# A minibinder interface with a pentapeptide repeat protein

The starting design was a 63-residue minibinder whose strands and loops lay against a pentapeptide repeat-containing protein from Bacteroidetes bacterium HGW-Bacteroidetes-6.

Target sequence, possibly a single domain: MTTDFFSTITEAQNEGGSVNLSDKKFEDGSLENYQITDSYFERVEFFKMNFSAVAFVAVYFIDCQFIDCTFTDDCSFYKTEFHNCRLEKCRFNSGEFNKCEFYSIDFLINTCEKWSLDWSFFYSSDLRRNIFFDGSLKGTIFSECKMFGFKTERMSIDKDYLPKFDQIDMSEDGNSTDYGSSEEILSLICKID

Starting design: MYIIVARDPKDDPDGDGEILRHVVRVPKIDEETIKKAVEKAKKEFPDVDEDDIEIKPFKEKDN

Co-folded model of the target and the binder:
Amino acid sequence: MTTDFFSTITEAQNEGGSVNLSDKKFEDGSLENYQITDSYFERVEFFKMNFSAVAFVAVYFIDCQFIDCTFTDDCSFYKTEFHNCRLEKCRFNSGEFNKCEFYSIDFLINTCEKWSLDWSFFYSSDLRRNIFFDGSLKGTIFSECKMFGFKTERMSIDKDYLPKFDQIDMSEDGNSTDYGSSEEILSLICKID
Amino acid sequence: MYIIVARDPKDDPDGDGEILRHVVRVPKIDEETIKKAVEKAKKEFPDVDEDDIEIKPFKEKDN
């Protein structure tokens, strides 16, 4: 059974256009050309959802899941926070996480093309086995993250705002405390030699 | 569990003043823990003060 996401959020909007939604599951649906602002989603599951030209501005996702979803046509997340979320097997094509914050998330097995992570912060998160190409990591900070298999190709590099890596576990099983320096991790992940 | 996040007000090319620079984990929030977190952040970013911090609930994942 598929619940229509657009109908749900438009019915739930308050006078200011913000949405508070919890304990919902959405699958095999889509949302296009829409902006969600100042909204809270708690324990919401998105399975095989397609987002096209959608903007999330100052949104909070708490205990949410995005599984096998797609984000295309300049989707953007701006000043949006993810707490204890899972984003897995998603495809991000042409868009951004701009000034976003990720706390204790699983961001796993995702493919990101022309996707920016500029000015975003990943903390205490599992980021293993992701593929990024033709994207950007300007000013991005990764702290206490697992990043085995976090691969990049043809990334845009700004020497004035290099990404920073603090306490990064590069082991496959995610149980190593033998962290490399930020410079070593930068060279390995962003291929700056 | 909580985290105290310090933002660097000077390192924001868009002028928003919200670039994260320092995180401290604390089991509880009171005047003492906030003061210690600010002092710890000032070791890296001397211009940070209590107005530049944000307190967030934090739940650790299982290993």

Binder I3, L20, V23 and F58 rested on an aromatic surface formed by target Y103, F121 and Y123. An acidic binder loop faced target K79 and K99, while binder R7 and K56 paired with target E101. All structures and effects on binding described here were computed rather than measured.

## The aromatic surface and target K164

The first mutant combined R to G at position 21 with K to Q at position 56, and predicted binding was essentially unchanged. Glycine removed a positive charge near target K164, while glutamine traded salt bridges with target E81 and E101 for a hydrogen bond to Y103. Gains and losses may have cancelled, although the binder also shifted. The starting design remained the running best.

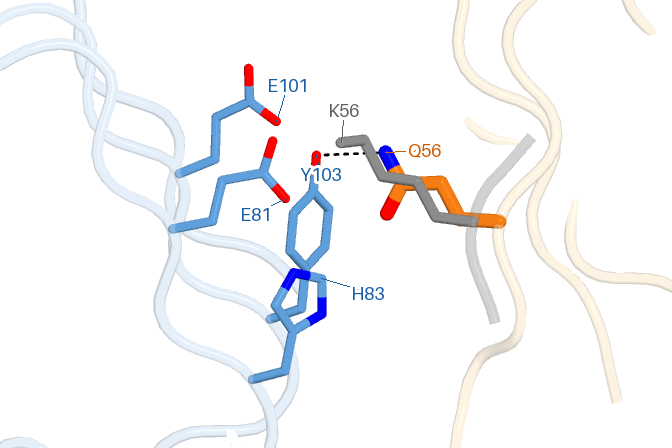
K to Q at position 56, with the old side chain gray, the new one orange and target E81, H83, E101 and Y103 blue. Dashes in these pictures mark polar contacts in a single prediction; the description keeps to bonds found in a majority of the models.

Changing L to V at position 20 and R to M at position 25 strengthened predicted binding. Valine kept leucine's contacts with target E101 and F121. Methionine gave up a salt bridge to target E144 but hydrogen-bonded through its backbone to Y123. Binder V5 also settled against target Y103, perhaps reflecting a better fit. Both substitutions were carried forward.

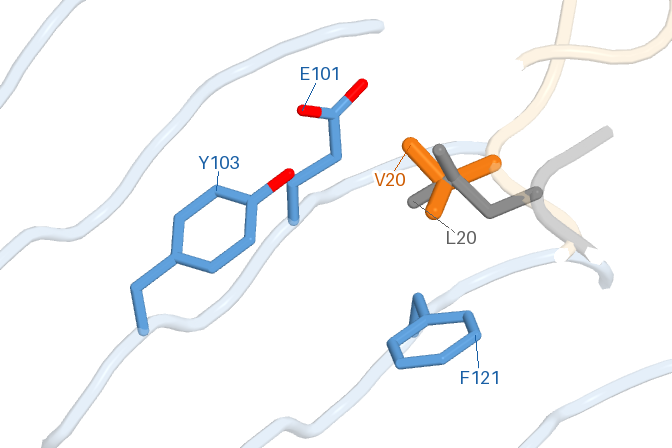
L to V at position 20, beside target E101, Y103 and F121.

F to Y at position 45 gave stronger predicted binding and was retained. Phenylalanine had only grazed target K164, whereas tyrosine hydrogen-bonded to it. The added hydroxyl probably explained the gain, offering the lysine a polar partner while preserving the ring.

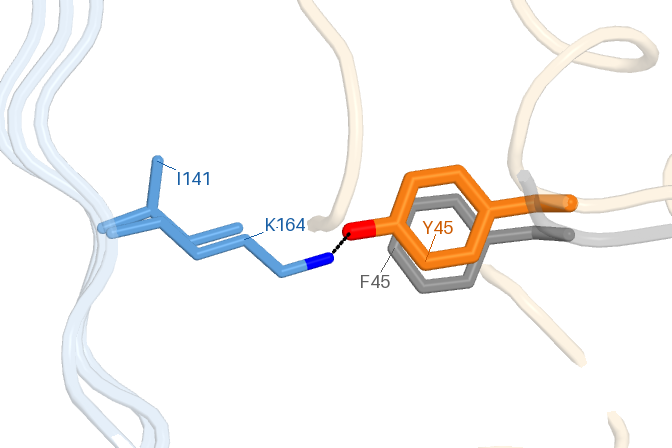
F to Y at position 45, with target I141 and K164.

With R to I at position 21 and V to A at position 23, predicted binding was much weaker. Arginine had brushed target W119, F121, G139 and I141, of which isoleucine reached only I141. Alanine still met target F121 and Y123 with less nonpolar surface, so thinner coverage at either site may have contributed.

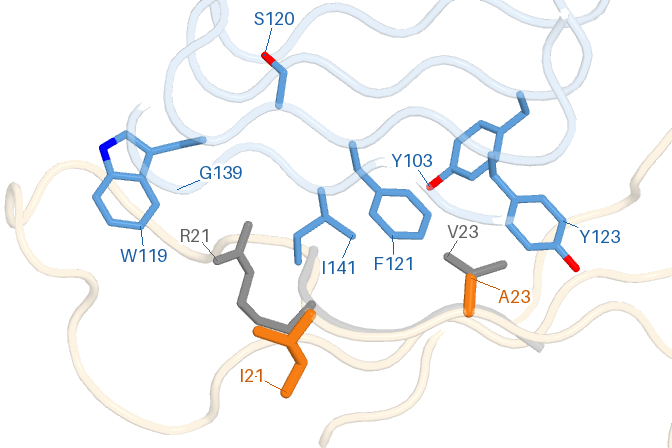
R to I at position 21 and V to A at position 23, with target W119, F121, Y123 and I141.

## The binder's acidic loop and the surrounding interface

E to Q at position 18 with I to L at position 19 weakened predicted binding. Glutamine lost a marginal contact with target K79, while leucine lay against target K99 and W119 as isoleucine had. These small differences did not clearly explain the result.

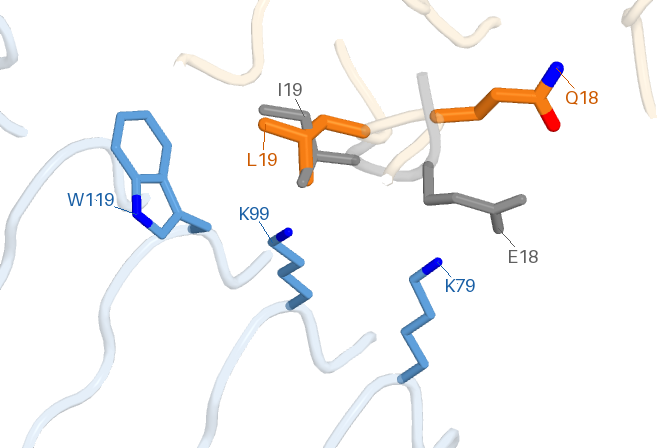
E to Q at position 18 and I to L at position 19, with target K79, K99 and W119.

A mutant pairing E to D at position 18 with R to A at position 21 was predicted to bind more weakly. Aspartate kept the negative charge but only skimmed target K79 and K99. Alanine lost arginine's light contacts with target W119 and G139, suggesting that reach mattered.

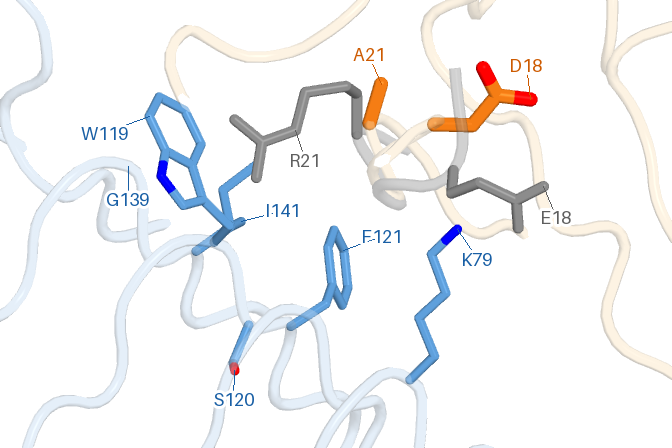
E to D at position 18 and R to A at position 21, with target K79, W119, G139 and I141.

Combining R to I at position 21 with E to D at position 44 made predicted binding far weaker. Binder E44 had formed a salt bridge with target K164, which the shorter aspartate might struggle to reach. The mutant could not be placed reliably, so its contacts were unknown.

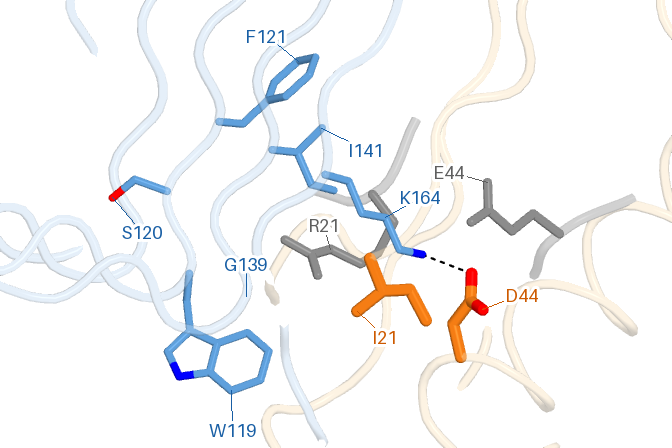
R to I at position 21 and E to D at position 44, with target W119, I141 and K164.

R to Q at position 21 plus Y to R at position 45 greatly weakened predicted binding, and no dependable model of the complex emerged. Binder Y45 had hydrogen-bonded to target K164, so a positive charge there may have replaced attraction with repulsion.

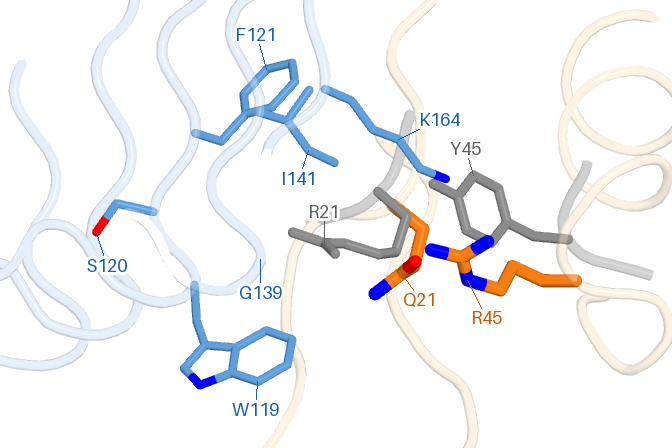
R to Q at position 21 and Y to R at position 45, with target F121, I141 and K164.

The next mutant carried E to W at position 18, V to M at position 20 and R to F at position 21. Its predicted binding was much weaker. Phenylalanine lay against target F121 and I141, but methionine left valine's site on target E101 and F121, and binder E44 lost target K164. The combined bulk may have unseated the loop.

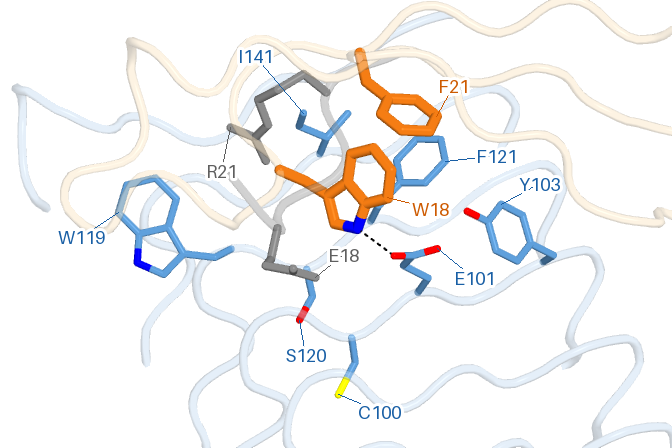
E to W at position 18 and R to F at position 21, with target E101, W119, F121 and I141.

On its own, V to Y at position 20 sharply weakened predicted binding. Tyrosine made no lasting target contact, suggesting that its ring did not fit valine's place against target E101 and F121. The disruption spread, with binder V5, P13 and E44 losing target Y103, W119 and K164, respectively.

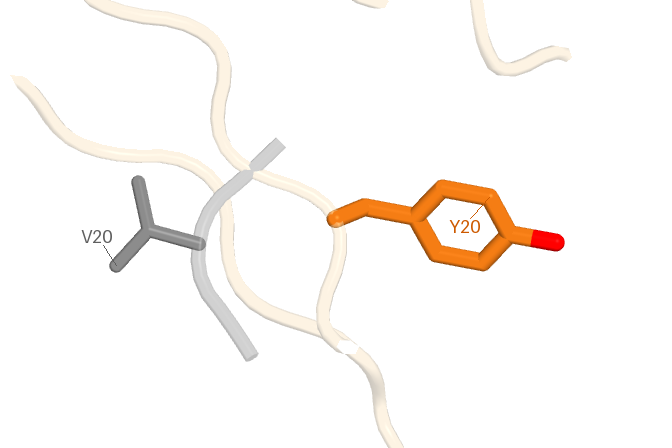
V to Y at position 20, with the old binder overlaid on the new pose.

## Charged target residues around the aromatic surface

After E to F at position 44, predicted binding was far weaker. The salt bridge to target K164 gave way to a glancing contact, and binder Y45 lost its hydrogen bond to the same lysine. This single substitution suggested that a nonpolar ring could not replace the acidic partner.

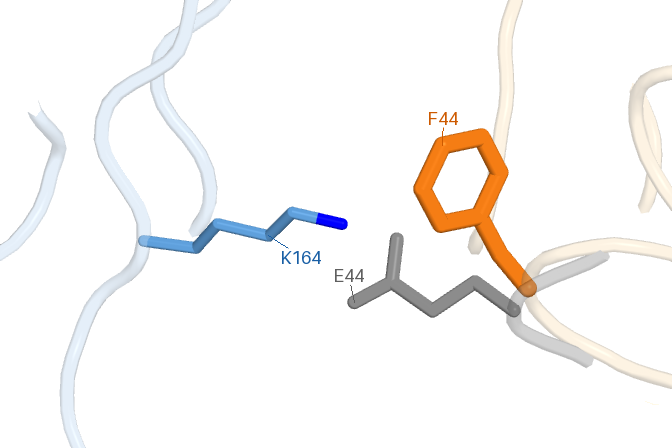
E to F at position 44, with target K164.

Y to E at position 45, together with K to R at positions 56 and 59, produced much weaker predicted binding. In the running best, Y45 had engaged target K164, K56 had paired with target E81 and E101, and K59 with target D63. Arginine preserved the lysines' charge, but the mutant's placement was too uncertain to reveal the cause.

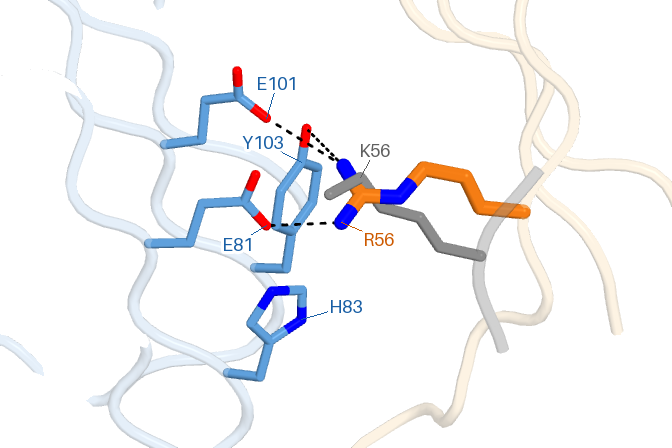
K to R at position 56, with target E81, H83, E101 and Y103.

## Target W119 and the interface margins

R to K at position 7 with I to A at position 19 made predicted binding stronger, and both were kept. Lysine only brushed target E101, where arginine had formed a salt bridge. Alanine stayed on target W119 but left K99. Although binder F58 gained contact with target S124, these mostly reduced contacts did not readily explain the improvement.

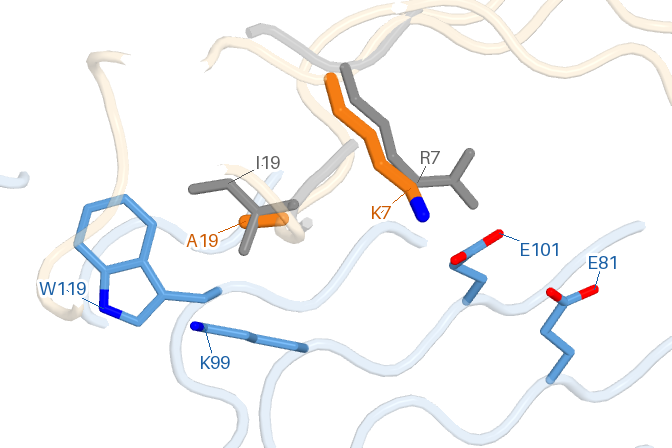
R to K at position 7 and I to A at position 19, with target E81, K99, E101 and W119.

A mutant with A to I at position 6, E to G at position 18 and H to V at position 22 showed stronger predicted binding and became the running best. None of the new residues engaged the target firmly, and glycine gave up contact with target K79. However, binder D11 now met target W119, and binder D14 hydrogen-bonded to target Y78. Glycine may have let the loop resettle, though its effect was not isolated.

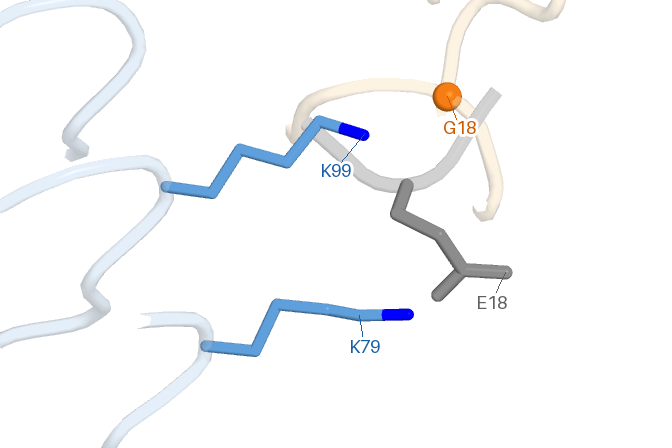
E to G at position 18, with target K79 and K99.

Substituting R to V at position 21 and D to S at position 30 led to weaker predicted binding. By this stage, arginine lay against target W119 and I141 and hydrogen-bonded to the backbone of target G139. Valine kept only I141. Binder position 30 had no stable target contact in either form, making the arginine's loss the likelier cause.

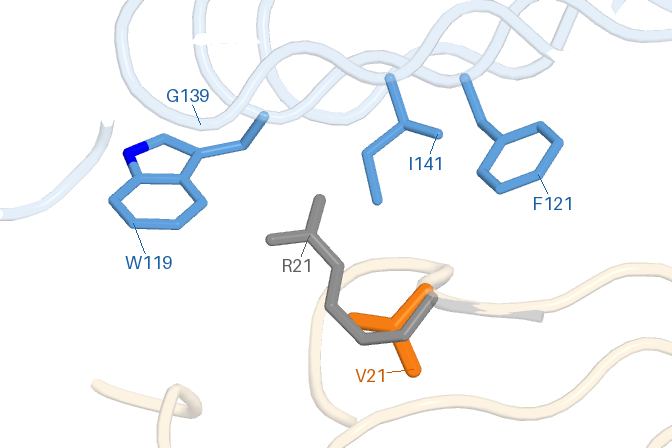
R to V at position 21, with target W119, F121, G139 and I141.

E to K at position 60 left predicted binding about the same and was not adopted. Both residues merely grazed target S104, consistent with charge mattering little here. Neighboring binder K61 gained contacts with target N84, C85 and S104 without evident benefit.

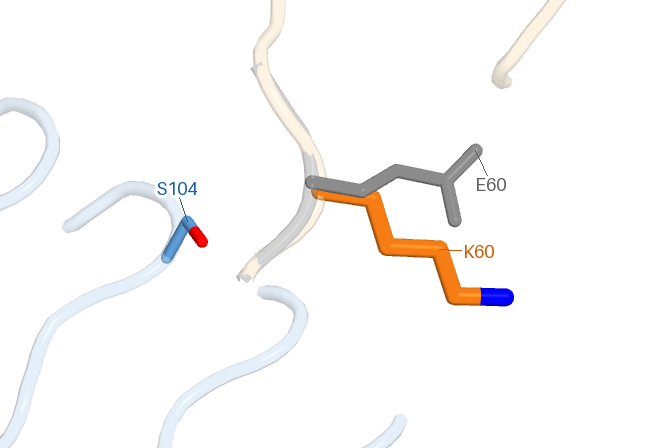
E to K at position 60, with target S104.

When V to M at position 5 accompanied R to M at position 21, predicted binding became far weaker and the binder's placement uncertain. A longer side chain might have crowded valine's site on target Y103, and methionine could not reproduce arginine's side-chain hydrogen bonding near target G139.

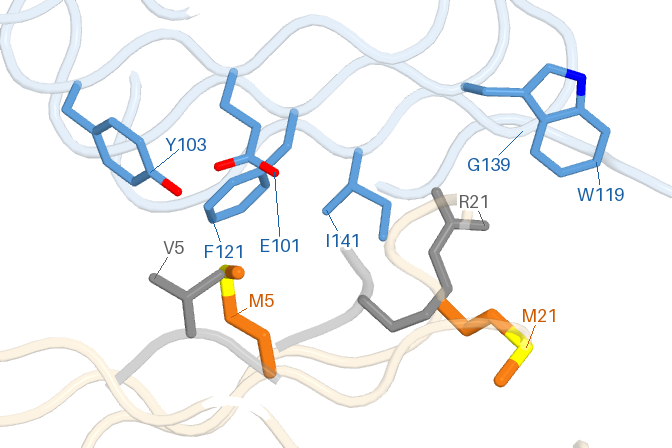
V to M at position 5 and R to M at position 21, with target Y103, W119, G139 and I141.

D to F at position 11 and M to K at position 25 together strengthened predicted binding, and both were retained. Phenylalanine kept the contact with target W119 and extended it to Y161, whereas lysine, like methionine, only skimmed target Y123. The added aromatic packing was the more plausible source of the gain.

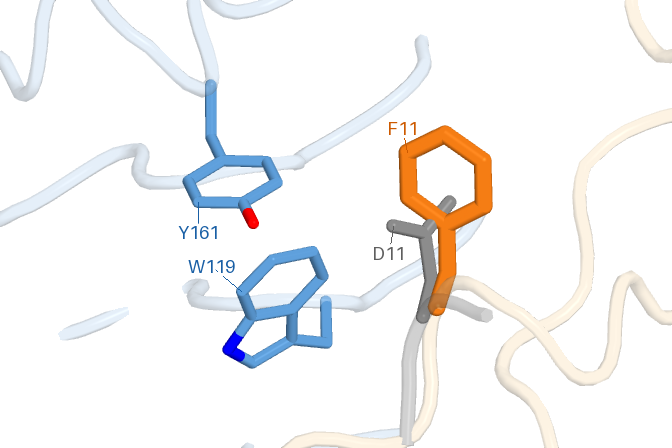
D to F at position 11, with target W119 and Y161.

## The interface as a whole

This last mutant was the best design overall, with far stronger predicted binding than the start and a confidently modelled interface.

Final design: MYIIVIKDPKFDPDGDGGAVRVVVKVPKIDEETIKKAVEKAKKEYPDVDEDDIEIKPFKEKDN

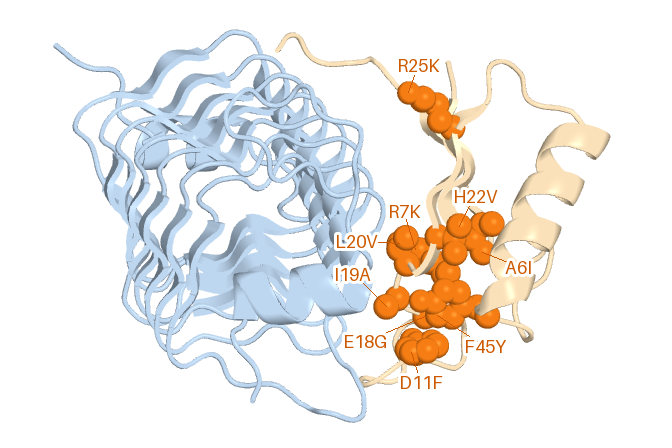
The final complex, with the target pale blue, the binder pale orange and side chains that differ from the start as orange spheres.

The predictions favored nonpolar cover for the target's aromatic residues. Binder I3, V5, V20, V23 and F58 covered target Y103, F121 and Y123, while binder F11, P13 and A19 gathered on target W119. Small residues at binder positions 18 to 20 suited this arrangement, although each arrived with other substitutions.

Around that surface, the favored design offered complementary charges: binder D12, D14 and D16 for target K79 and K99, binder K56 for target E81 and E101, and binder K59 for target D63. Single substitutions supported binder E44 and Y45 near target K164, though the tyrosine's hydrogen bond was not evident in the final complex.

The predictions argued against a bulky ring at binder position 20 and against removing the acid at position 44. They also favored keeping binder R21 against target G139 and I141, with less certainty: it was never changed alone, and one replacement was tolerated in the starting design, but every later mutant lacking it had weaker predicted binding.